The starting design is an antibody Fv modelled against the bacterial RNA-binding protein Hfq. Its heavy-chain CDR-H3 loop lies along a helix near the target's N-terminus, while light-chain CDR-L1 and CDR-L2 meet the start of that helix and the loops at both ends of the target.

Target sequence: MAAVNIQDNVLQYLKSEREIIKIFLMKGFQIQGTVIDFDTFVILLESEGKKQLIYKHAISTIQLPDNFNLTA

Starting design: VH: QVQLQQPGAELVKPGTSMKLSCKASGYTFTDYLMHWVKQRPGQGLEWIGMIDPEKDKTKYNENFKSKATLTVDKSSSTAYMQFSSLTSEDSAVYYCVRGPLSDSSISLGFMYWGQGTTLTVSS VL: DIVLTQSPASLAVSLGQRATISCRASESVDDEYGSSLHWYQQKPGQPPKLLIFRALFLKSGIPVRFSGSGSRTDFTLTINPVEADDVATYYCHQDYKSPATFGSGTKLEIK

In silico complex, binder last:
């Protein structure tokens, strides 16, 4: 019985739909952009025409689109 | 914005071949799989097959392998489904559907559908 | 082929009440990330509209009164509260194994 991998499902949705999201980094910095790709350790984000490789360990929170929901 | 443009209706005679078109816009055509789905009036949905527009690779439901051929034209961002030897059983609504990213191991279902082409095969 | 059995085939529910639609798969549709099971709403003359993907995730723009649950072979779509706009046919769909298959549908009506 596989558990639901919420992180991978959310990241795949964001990549597929090109949703603009806000990522809060450790120490309070924030960046806004679209997910280009991801793996176990990193997220490749495009922000203002520039690509950034963000290490997941540096992320505090990803602010999801307002109408995104995990149901029951 | 993602759009899949299909002709609204097609009327054809039995025994002919026919090519249905699906013109995509608002996204990078070669990044996503294109699927085709059949629906007869008042009935459920049948998956016909899919094509990877980048690799020009197809996968078919066995029930449709001898009936349908899926192709793409990358230069016009258009997917096609060609029928061989139409019969009255082919009368249905046919949808093109933008599927998951072609390199994705996680399916997100079928998020974007064309409006469908109503195919009527009548003598 | 994975057969999806929906129940009931039709359902009449009063406005403001809960509707529950079941989808049972003939074999597990779970992969290593969750369930490859999706729910659609279809109104006459329109293509199906994705409501819930991967059993549990609400598609952007779909009202929160729609929810999905289940895993492996048993799945449920819940509409609570039911509104007049919800009159439609609902389909479950799996794409875990080829060929992708759909349930036979459940018609929802207001009584």
């Amino acid at each position: 019985m596989a558990a639901v991998n919420i992180q991978d499902n959310v990241l795949q949705y964001l990549k597929s739909e090109r949703e603009i999201i806000k990522i809060f980094l450790m120490k309070g910095f924030q960046i806004q952009g679209t997910v280009i790709d991801f793996d176990t350790f990193v997220i490749l984000l495009e922000s203002e025409g520039k690509k950034q490789l963000i290490y997941k360990h540096a992320i505090s929170t990803i602010q999801l689109p307002d109408n995104f929901n995990l149901t029951a | 914005q993602v759009q899949l443009q299909q002709p609204g209706a097609e009327l054809v005679k039995p025994g002919t071949s026919m090519k249905l078109s699906c013109k995509a816009s608002g996204y990078t055509f070669t990044d996503y799989l294109m699927h085709w789905v059949k629906q007869r009036p008042g009935q459920g949905l049948e998956w016909i097959g899919m094509i990877d527009p980048e690799k020009d690779k197809t996968k078919y439901n066995e029930n449709f392998k001898s009936k349908a051929t899926l192709t793409v034209d990358k230069s016009s961002s258009t997917a096609y489904m060609q029928f061989s030897s139409l019969t009255s059983e082919d009368s249905a609504v046919y949808y093109c559907v933008r599927g998951p990213l072609s390199d994705s191991s996680i399916s997100l279902g079928f998020m974007y559908w064309g409006q469908g082409t109503t195919l009527t095969v009548s003598s | 082929d994975i057969v999806l059995t929906q129940s009931p085939a039709s359902l009449a529910v009063s406005l403001g009440q809960r509707a529950t639609i079941s989808c049972r798969a003939s074999e597990s549709v779970d992969d290593e990330y969750g369930s490859s099971l999706h729910w659609y709403q279809q109104k006459p003359g329109q293509p199906p509209k994705l409501l819930i993907f991967r059993a549990l995730f609400l598609k952007s723009g779909i009202p929160v009164r729609f929810s999905g649950s289940g895993s492996r072979t048993d799945f449920t779509l819940t509409i609570n509260p039911v509104e007049a706009d919800d009159v439609a046919t609902y389909y479950c769909h799996q794409d875990y194994k080829s060929p992708a298959t759909f349930g036979s549908g459940t018609k929802l009506e207001i009584k």

Residues are numbered sequentially along each chain, not by an antibody numbering scheme. All structures and binding effects here are computed, not measured.

On the heavy-chain side, Arg98 and Asp103 form salt bridges with the target's Glu17 and Lys15, and nonpolar side chains cover the helix around them. Light-chain Phe57 nestles among the target's Val4, Asn9, Phe68 and Leu70. Each trial is built on and compared with the best design so far, called the reference.

Problem: Explain what aspartate in place of heavy-chain Tyr32 does to binding.

Solution: It is predicted to impair binding. Tyr32, in CDR-H1, hydrogen-bonds to the backbone of the target's Ser16, whereas the shorter aspartate makes no steady contact. Heavy-chain Arg98 and Asp103 also lose their salt bridges, and heavy-chain Leu101 comes off Ser16. The tyrosine seems to support this whole patch, so it stays.

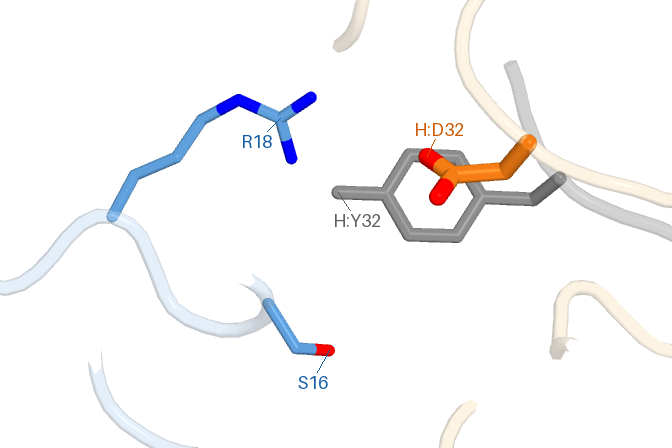
Aspartate in place of heavy-chain Tyr32 near the target's Ser16 and Arg18, with the old side chain gray, the new one orange and target residues blue. Throughout, dashed lines are the polar contacts of just the one model drawn; a bond that most other predictions lack is treated as absent in the text.

Problem: True or false: aspartate in place of light-chain Glu32 would boost affinity for the target.

Solution: False; predicted affinity stays about level. This CDR-L1 glutamate only grazes the target's Ala3, and aspartate keeps the charge while making no lasting contact. There is apparently little to lose here, and the reference is unchanged.

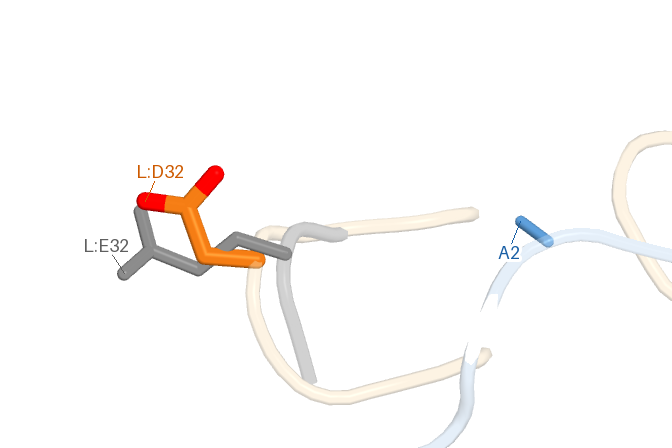
Aspartate in place of light-chain Glu32, shown with the target's Ala2.

Problem: Does alanine in place of heavy-chain Arg98 compromise recognition of the target?

Solution: Yes, predicted recognition is severely compromised. Arg98, at the base of CDR-H3, pairs with the target's Glu17. Alanine has neither the reach nor the charge to do so, and the variant has no reliable docked position. The salt bridge is probably an anchor, though arginine may also help shape the loop. It is retained.

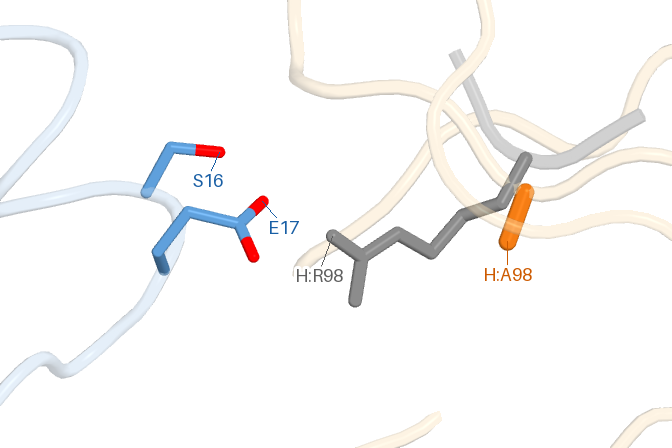
Alanine in place of heavy-chain Arg98, with the target's Ser16 and Glu17.

Problem: Is aspartate in place of light-chain Ser60 harmful or helpful to the complex?

Solution: Harmful, the prediction says. The CDR-L2 serine lightly brushes the target's Tyr13, Glu19 and Asn67. Aspartate puts a negative charge close to that of Glu19, and repulsion is the likely cost. The reference keeps serine.

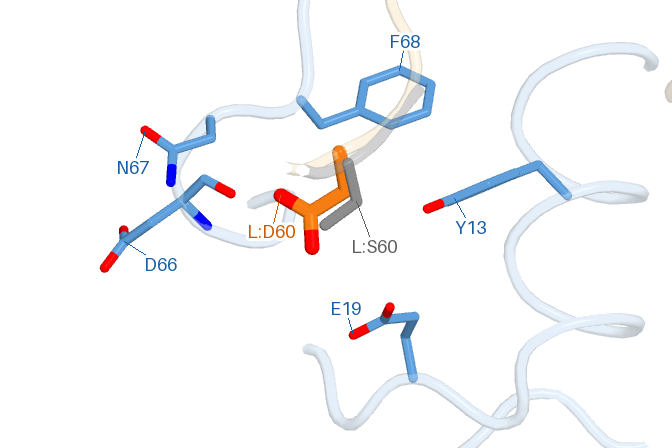
Aspartate in place of light-chain Ser60, among the target's Tyr13, Glu19, Asp66, Asn67 and Phe68.

Problem: Is binding impaired by methionine in place of light-chain Gly34?

Solution: Yes, modelled binding is impaired. This CDR-L1 glycine skims the target's Ala3 and Val4, and methionine, for all its bulk, only skims Val4 and Asn9. The light chain gains contacts with the target's Asp66 and Asn67, but light-chain Tyr33 loses its backbone hydrogen bond to Asn9 and heavy-chain Asp103 its salt bridge. The added side chain may shift the fit unfavorably. Glycine stays.

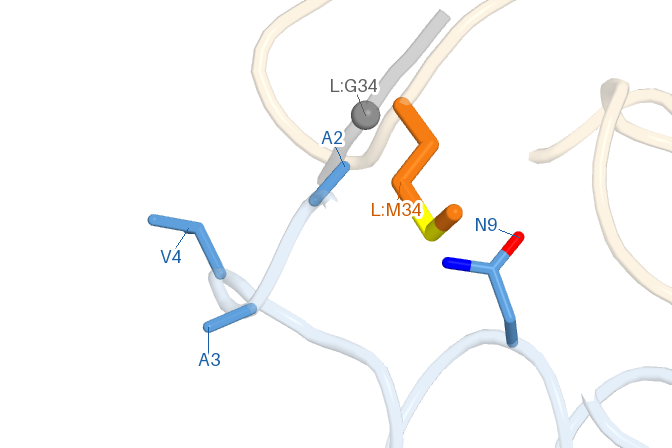
Methionine in place of light-chain Gly34, beside the target's Ala2, Ala3, Val4 and Asn9.

Problem: Explain the combined effect of asparagine in place of heavy-chain Leu101, valine in place of heavy-chain Ile106 and aspartate in place of light-chain Phe57.

Solution: Predicted binding is greatly weakened, and the set is dropped. In the reference, Leu101 rests on the target's Lys15 and Ser16, Ile106 on Asp8 and Gln12, and Phe57 in the largely nonpolar pocket between the target's ends. The variant settles into no trustworthy pose. Burying a charge in that pocket is plausibly costly, but all three mutations remove nonpolar surface and none can be singled out.

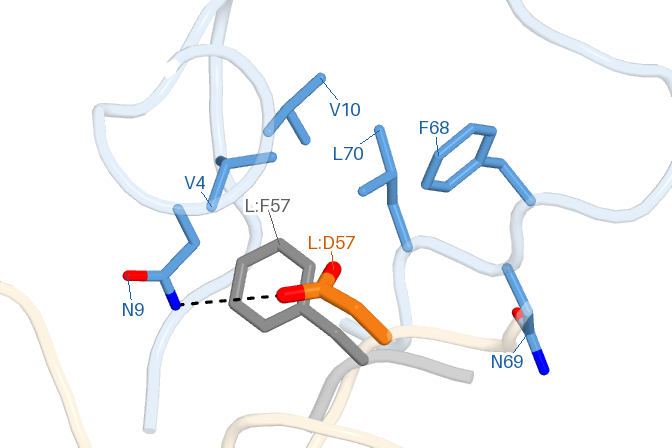
Aspartate in place of light-chain Phe57, with the target's Val4, Asn9, Val10, Phe68, Asn69 and Leu70.

Problem: True or false: affinity would rise with aspartate in place of heavy-chain Tyr32, valine in place of heavy-chain Ile106 and tyrosine in place of light-chain Phe57.

Solution: False; predicted affinity falls sharply, and the reference stands. No convincing complex emerges in which to trace contacts. Asp32 is already unfavorable alone, valine shortens a side chain lying on the target's helix, and tyrosine brings a hydroxyl to the pocket around the target's Phe68. How the last two share in the loss is unknown.

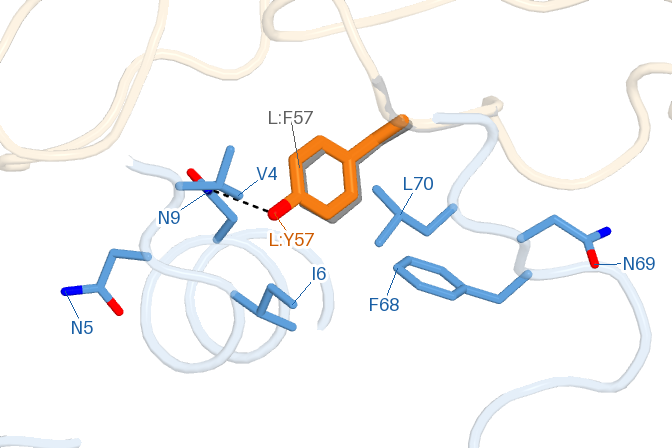
Tyrosine in place of light-chain Phe57, with the target's Val4, Asn5, Ile6, Asn9, Phe68, Asn69 and Leu70.

Problem: Does isoleucine in place of heavy-chain Ser104 compromise recognition?

Solution: No, recognition is predicted to improve. The CDR-H3 serine hydrogen-bonds to the target's Gln12, while isoleucine spreads across Gln12, Lys15 and Ser16. Even polar residues have hydrocarbon stretches to pack against, which probably explains the gain.

The neighbors adjust too. Heavy-chain Ser105 takes up hydrogen bonding to Gln12, Leu101 adds a backbone hydrogen bond to Ser16, and Ile106 moves from the target's Asp8 to Asn9. Heavy-chain Leu108 leaves Gln12, and Tyr112 loses its hydrogen bond to the target's Glu17. This variant becomes the reference.

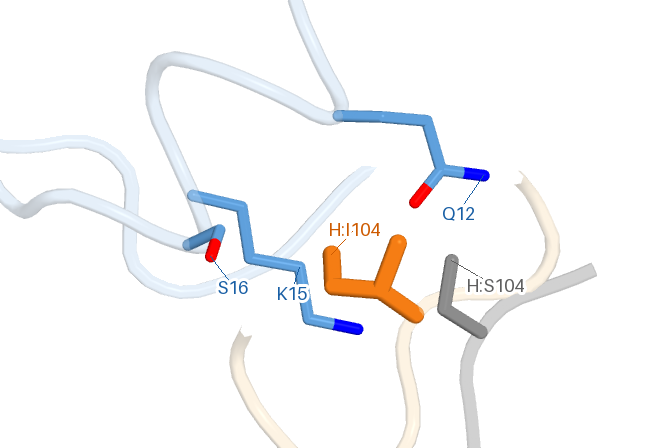
Isoleucine in place of heavy-chain Ser104, with the target's Gln12, Lys15 and Ser16.

Problem: Is glutamine in place of light-chain Tyr33 harmful or helpful?

Solution: Helpful, by the computation. The CDR-L1 tyrosine packs against the target's Asn5 and Asp8, and its backbone hydrogen-bonds to Asn5 and Asn9. Glutamine preserves all of this and adds a side-chain hydrogen bond to Asn5. A flexible amide appears to suit this polar spot better than a ring does, and Gln33 joins the reference.

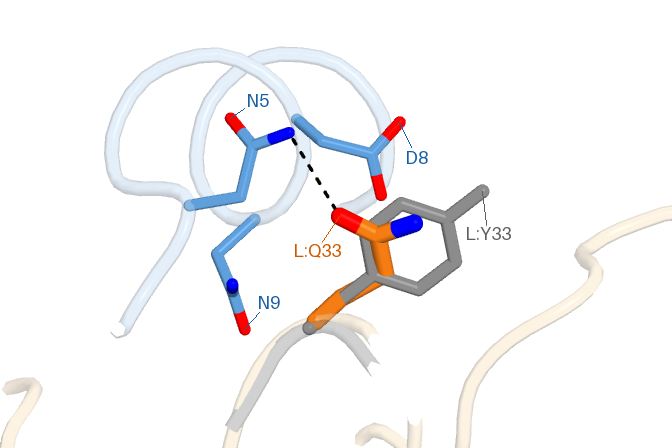
Glutamine in place of light-chain Tyr33, with the target's Asn5, Asp8 and Asn9.

Problem: Is binding impaired by tyrosine in place of light-chain Phe53?

Solution: Yes, binding is expected to weaken. This framework phenylalanine, just before CDR-L2, touches the target's Tyr13 and Phe68. Tyrosine holds only Tyr13, and its hydroxyl finds no hydrogen-bond partner on the target. The extra polar group may sit poorly in these aromatic surroundings, and the mutation is not kept.

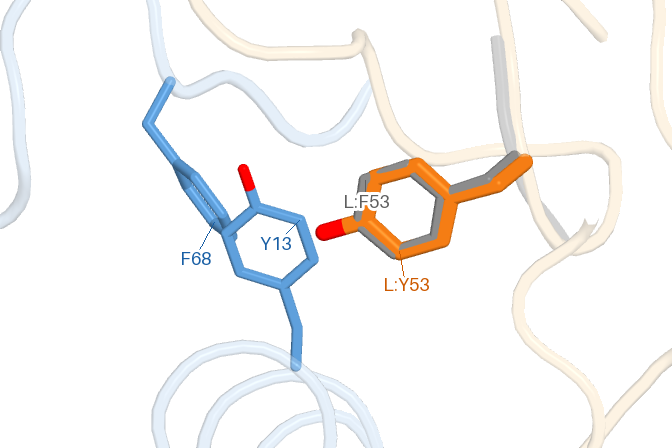
Tyrosine in place of light-chain Phe53, with the target's Tyr13 and Phe68.

Problem: Explain what happens with arginine in place of heavy-chain Pro100, isoleucine in place of heavy-chain Leu108 and leucine in place of light-chain Phe53.

Solution: Together they enhance predicted binding, and all three enter the reference. Pro100 grazes the target's Ser16 and Glu17, and arginine grazes only Ser16. Ile108 keeps leucine's contact with the target's Tyr13 and extends to Glu17. Leu53 holds Tyr13 but lets go of Phe68. Elsewhere, heavy-chain Tyr32 gains packing on Ser16, heavy-chain Asp103 a backbone hydrogen bond to the target's Lys15, and light-chain Leu58 packing on its Asn67.

No one mutation can take the credit. Still, Leu53 gives up Phe68 just as tyrosine does, so that contact looks dispensable, at least in this combination.

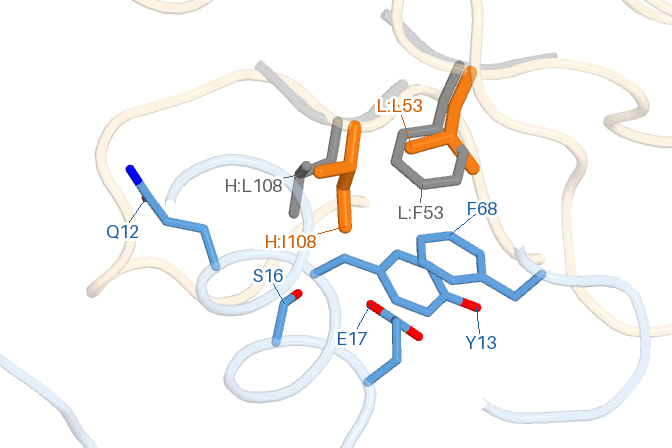
Isoleucine in place of heavy-chain Leu108 and leucine in place of light-chain Phe53, with the target's Gln12, Tyr13, Ser16, Glu17 and Phe68.

Problem: True or false: phenylalanine in place of light-chain Leu58 would boost affinity.

Solution: False; computed affinity goes down. In CDR-L2, Leu58 packs on the target's Asn67 and pairs backbone to backbone with Asn69. Phenylalanine keeps the pairing but packs on Asn69, Leu70 and Thr71 instead. Light-chain Leu53 gains the target's Phe68, yet light-chain Phe57 loses Val4, and light-chain Ser60 trades a hydrogen bond to Glu19 for one to the Asp66 backbone. The ring may nudge the loop out of its best fit, though these mixed changes leave the cause unclear. Leucine remains.

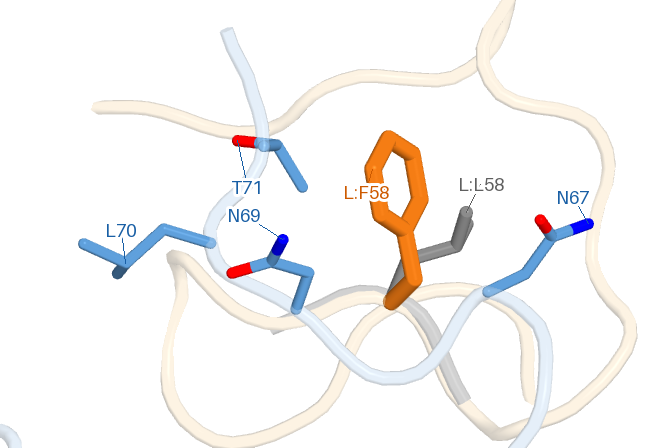
Phenylalanine in place of light-chain Leu58, with the target's Asn67, Asn69, Leu70 and Thr71.

Problem: Is recognition compromised by glutamate in place of heavy-chain Leu101, alanine in place of light-chain Arg54 and valine in place of light-chain Phe57?

Solution: Yes, heavily so in the prediction, and the reference is unchanged. Leu101 covers the target's Lys15 and Ser16, Arg54 in CDR-L2 packs on and hydrogen-bonds to its Asn9, and Phe57 fills a pocket that now includes its Ile6. The variant cannot be placed with confidence. Adding charge at one packing site and shrinking two other side chains could each contribute.

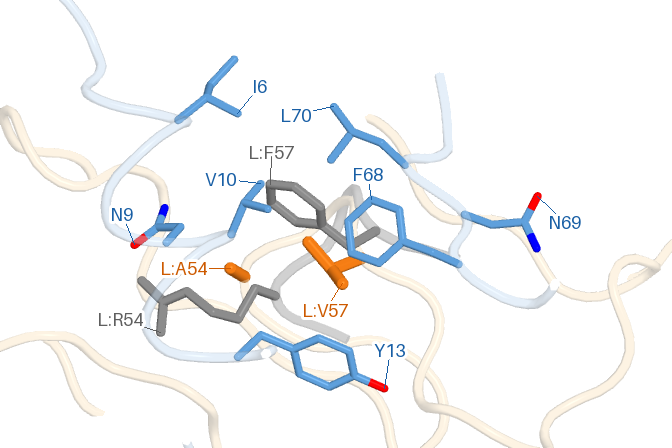
Valine in place of light-chain Phe57 and alanine in place of light-chain Arg54, with the target's Ile6, Asn9, Val10, Tyr13, Phe68, Asn69 and Leu70.

Problem: Is it harmful or helpful to combine leucine in place of heavy-chain Met111, asparagine in place of light-chain Leu53 and aspartate in place of light-chain Arg54?

Solution: Very harmful, as modelled, so none is adopted. In the reference, Met111 of CDR-H3 and Leu53 both lean on the target's Tyr13, with Met111 also reaching Glu17, while Arg54 holds Asn9. The variant yields no dependable binding mode. A polar group against Tyr13 and a shortened, charge-reversed partner for Asn9 are reasonable suspects, but their effects cannot be separated from that of Leu111.

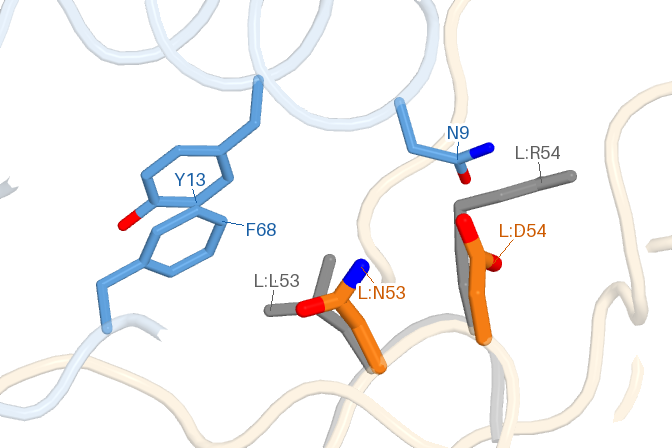
Aspartate in place of light-chain Arg54 and asparagine in place of light-chain Leu53, laid onto the reference's pose with the target's Asn9, Tyr13 and Phe68.

Problem: Is binding impaired by histidine in place of heavy-chain Ser105?

Solution: No, predicted binding is roughly preserved. The CDR-H3 serine hydrogen-bonds to the target's Gln12 through both backbone and side chain. Histidine hardly reaches Gln12, and light-chain Phe57 slips off the target's Val4. The contacts do not explain why this costs so little, although exposed hydrogen bonds are often easily replaced by water. With no clear gain, serine stays.

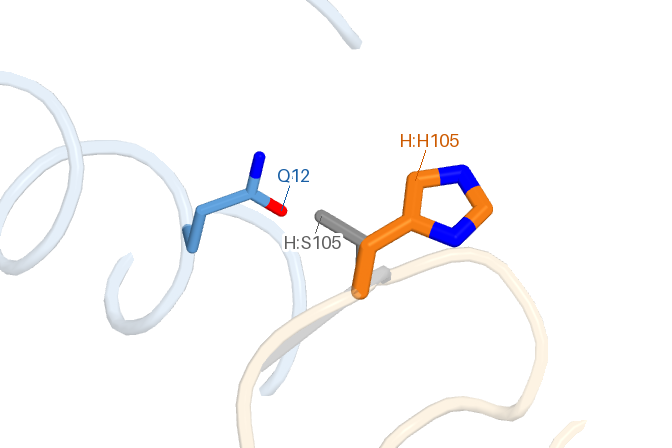
Histidine in place of heavy-chain Ser105, beside the target's Gln12.

Problem: Explain what methionine in place of heavy-chain Leu101 does to binding.

Solution: It leaves predicted binding about the same. Like leucine, methionine packs on the target's Lys15 and Ser16 and keeps the backbone hydrogen bond to Ser16. Either medium-sized nonpolar side chain seems to serve, and the reference retains leucine.

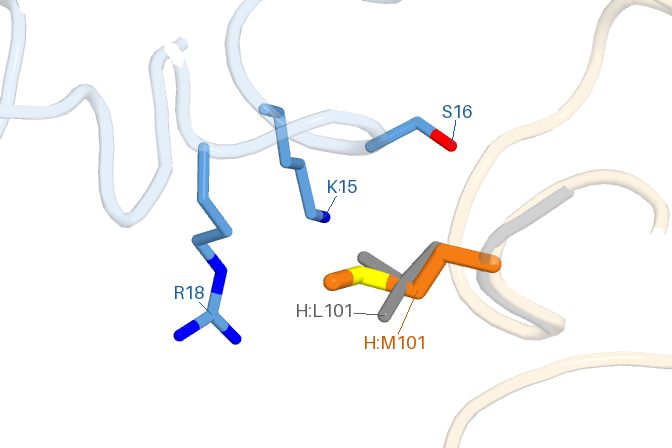
Methionine in place of heavy-chain Leu101, with the target's Lys15, Ser16 and Arg18.

Problem: True or false: affinity would rise with tyrosine in place of heavy-chain Ile106, tyrosine in place of light-chain Gln33 and leucine in place of light-chain Phe57.

Solution: False; expected affinity drops steeply, and the set is discarded. All three original residues touch the target's Asn9, and the variant lacks a credible pose. Restoring Tyr33 undoes an earlier gain, but designs carrying it have docked before. That suggests a role for the bulkier residue at heavy-chain 106, the smaller one at light-chain 57, or the combination.

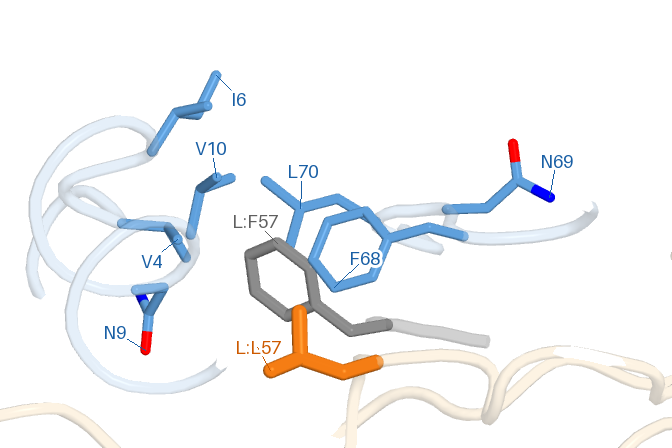
Leucine in place of light-chain Phe57, with the target's Val4, Ile6, Asn9, Val10, Phe68, Asn69 and Leu70.

The best design overall carries heavy-chain Arg100, Ile104 and Ile108 with light-chain Gln33 and Leu53. It has a confidently modelled interface and is predicted to bind far better than the start.

Final design: VH: QVQLQQPGAELVKPGTSMKLSCKASGYTFTDYLMHWVKQRPGQGLEWIGMIDPEKDKTKYNENFKSKATLTVDKSSSTAYMQFSSLTSEDSAVYYCVRGRLSDISISIGFMYWGQGTTLTVSS VL: DIVLTQSPASLAVSLGQRATISCRASESVDDEQGSSLHWYQQKPGQPPKLLILRALFLKSGIPVRFSGSGSRTDFTLTINPVEADDVATYYCHQDYKSPATFGSGTKLEIK

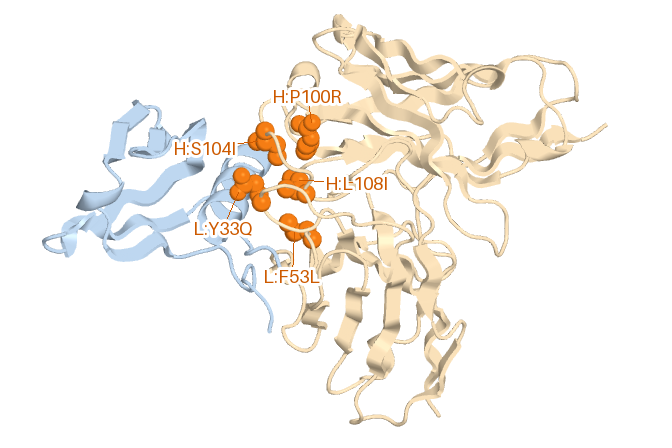
The whole final complex, with the target pale blue, the binder pale orange and side chains that differ from the start as orange spheres.

What does this target want from a binder? The predictions favor nonpolar cover along its helix, from Gln12 to Glu17, held by a few well-placed polar contacts. On the heavy chain, that means arginine at 98 to pair with the target's Glu17, tyrosine at 32 against its Ser16, isoleucine at 104, and leucine or methionine at 101. Ile106, Ile108 and Met111 complete the cover, though none is tested alone.

On the light chain, they favor glutamine at 33 for the target's Asn5, a nonpolar residue at 53 against its Tyr13, and leucine over phenylalanine at 58, where CDR-L2 runs along the target's tail. Arg54 and Phe57 look worth keeping: every variant altering either fares far worse, although always alongside other mutations.

The predictions argue against aspartate at heavy-chain 32 or at light-chain 60 near the target's Glu19, methionine's bulk at light-chain 34, tyrosine's hydroxyl at light-chain 53, and shrinking or adding polarity to several packing residues at once.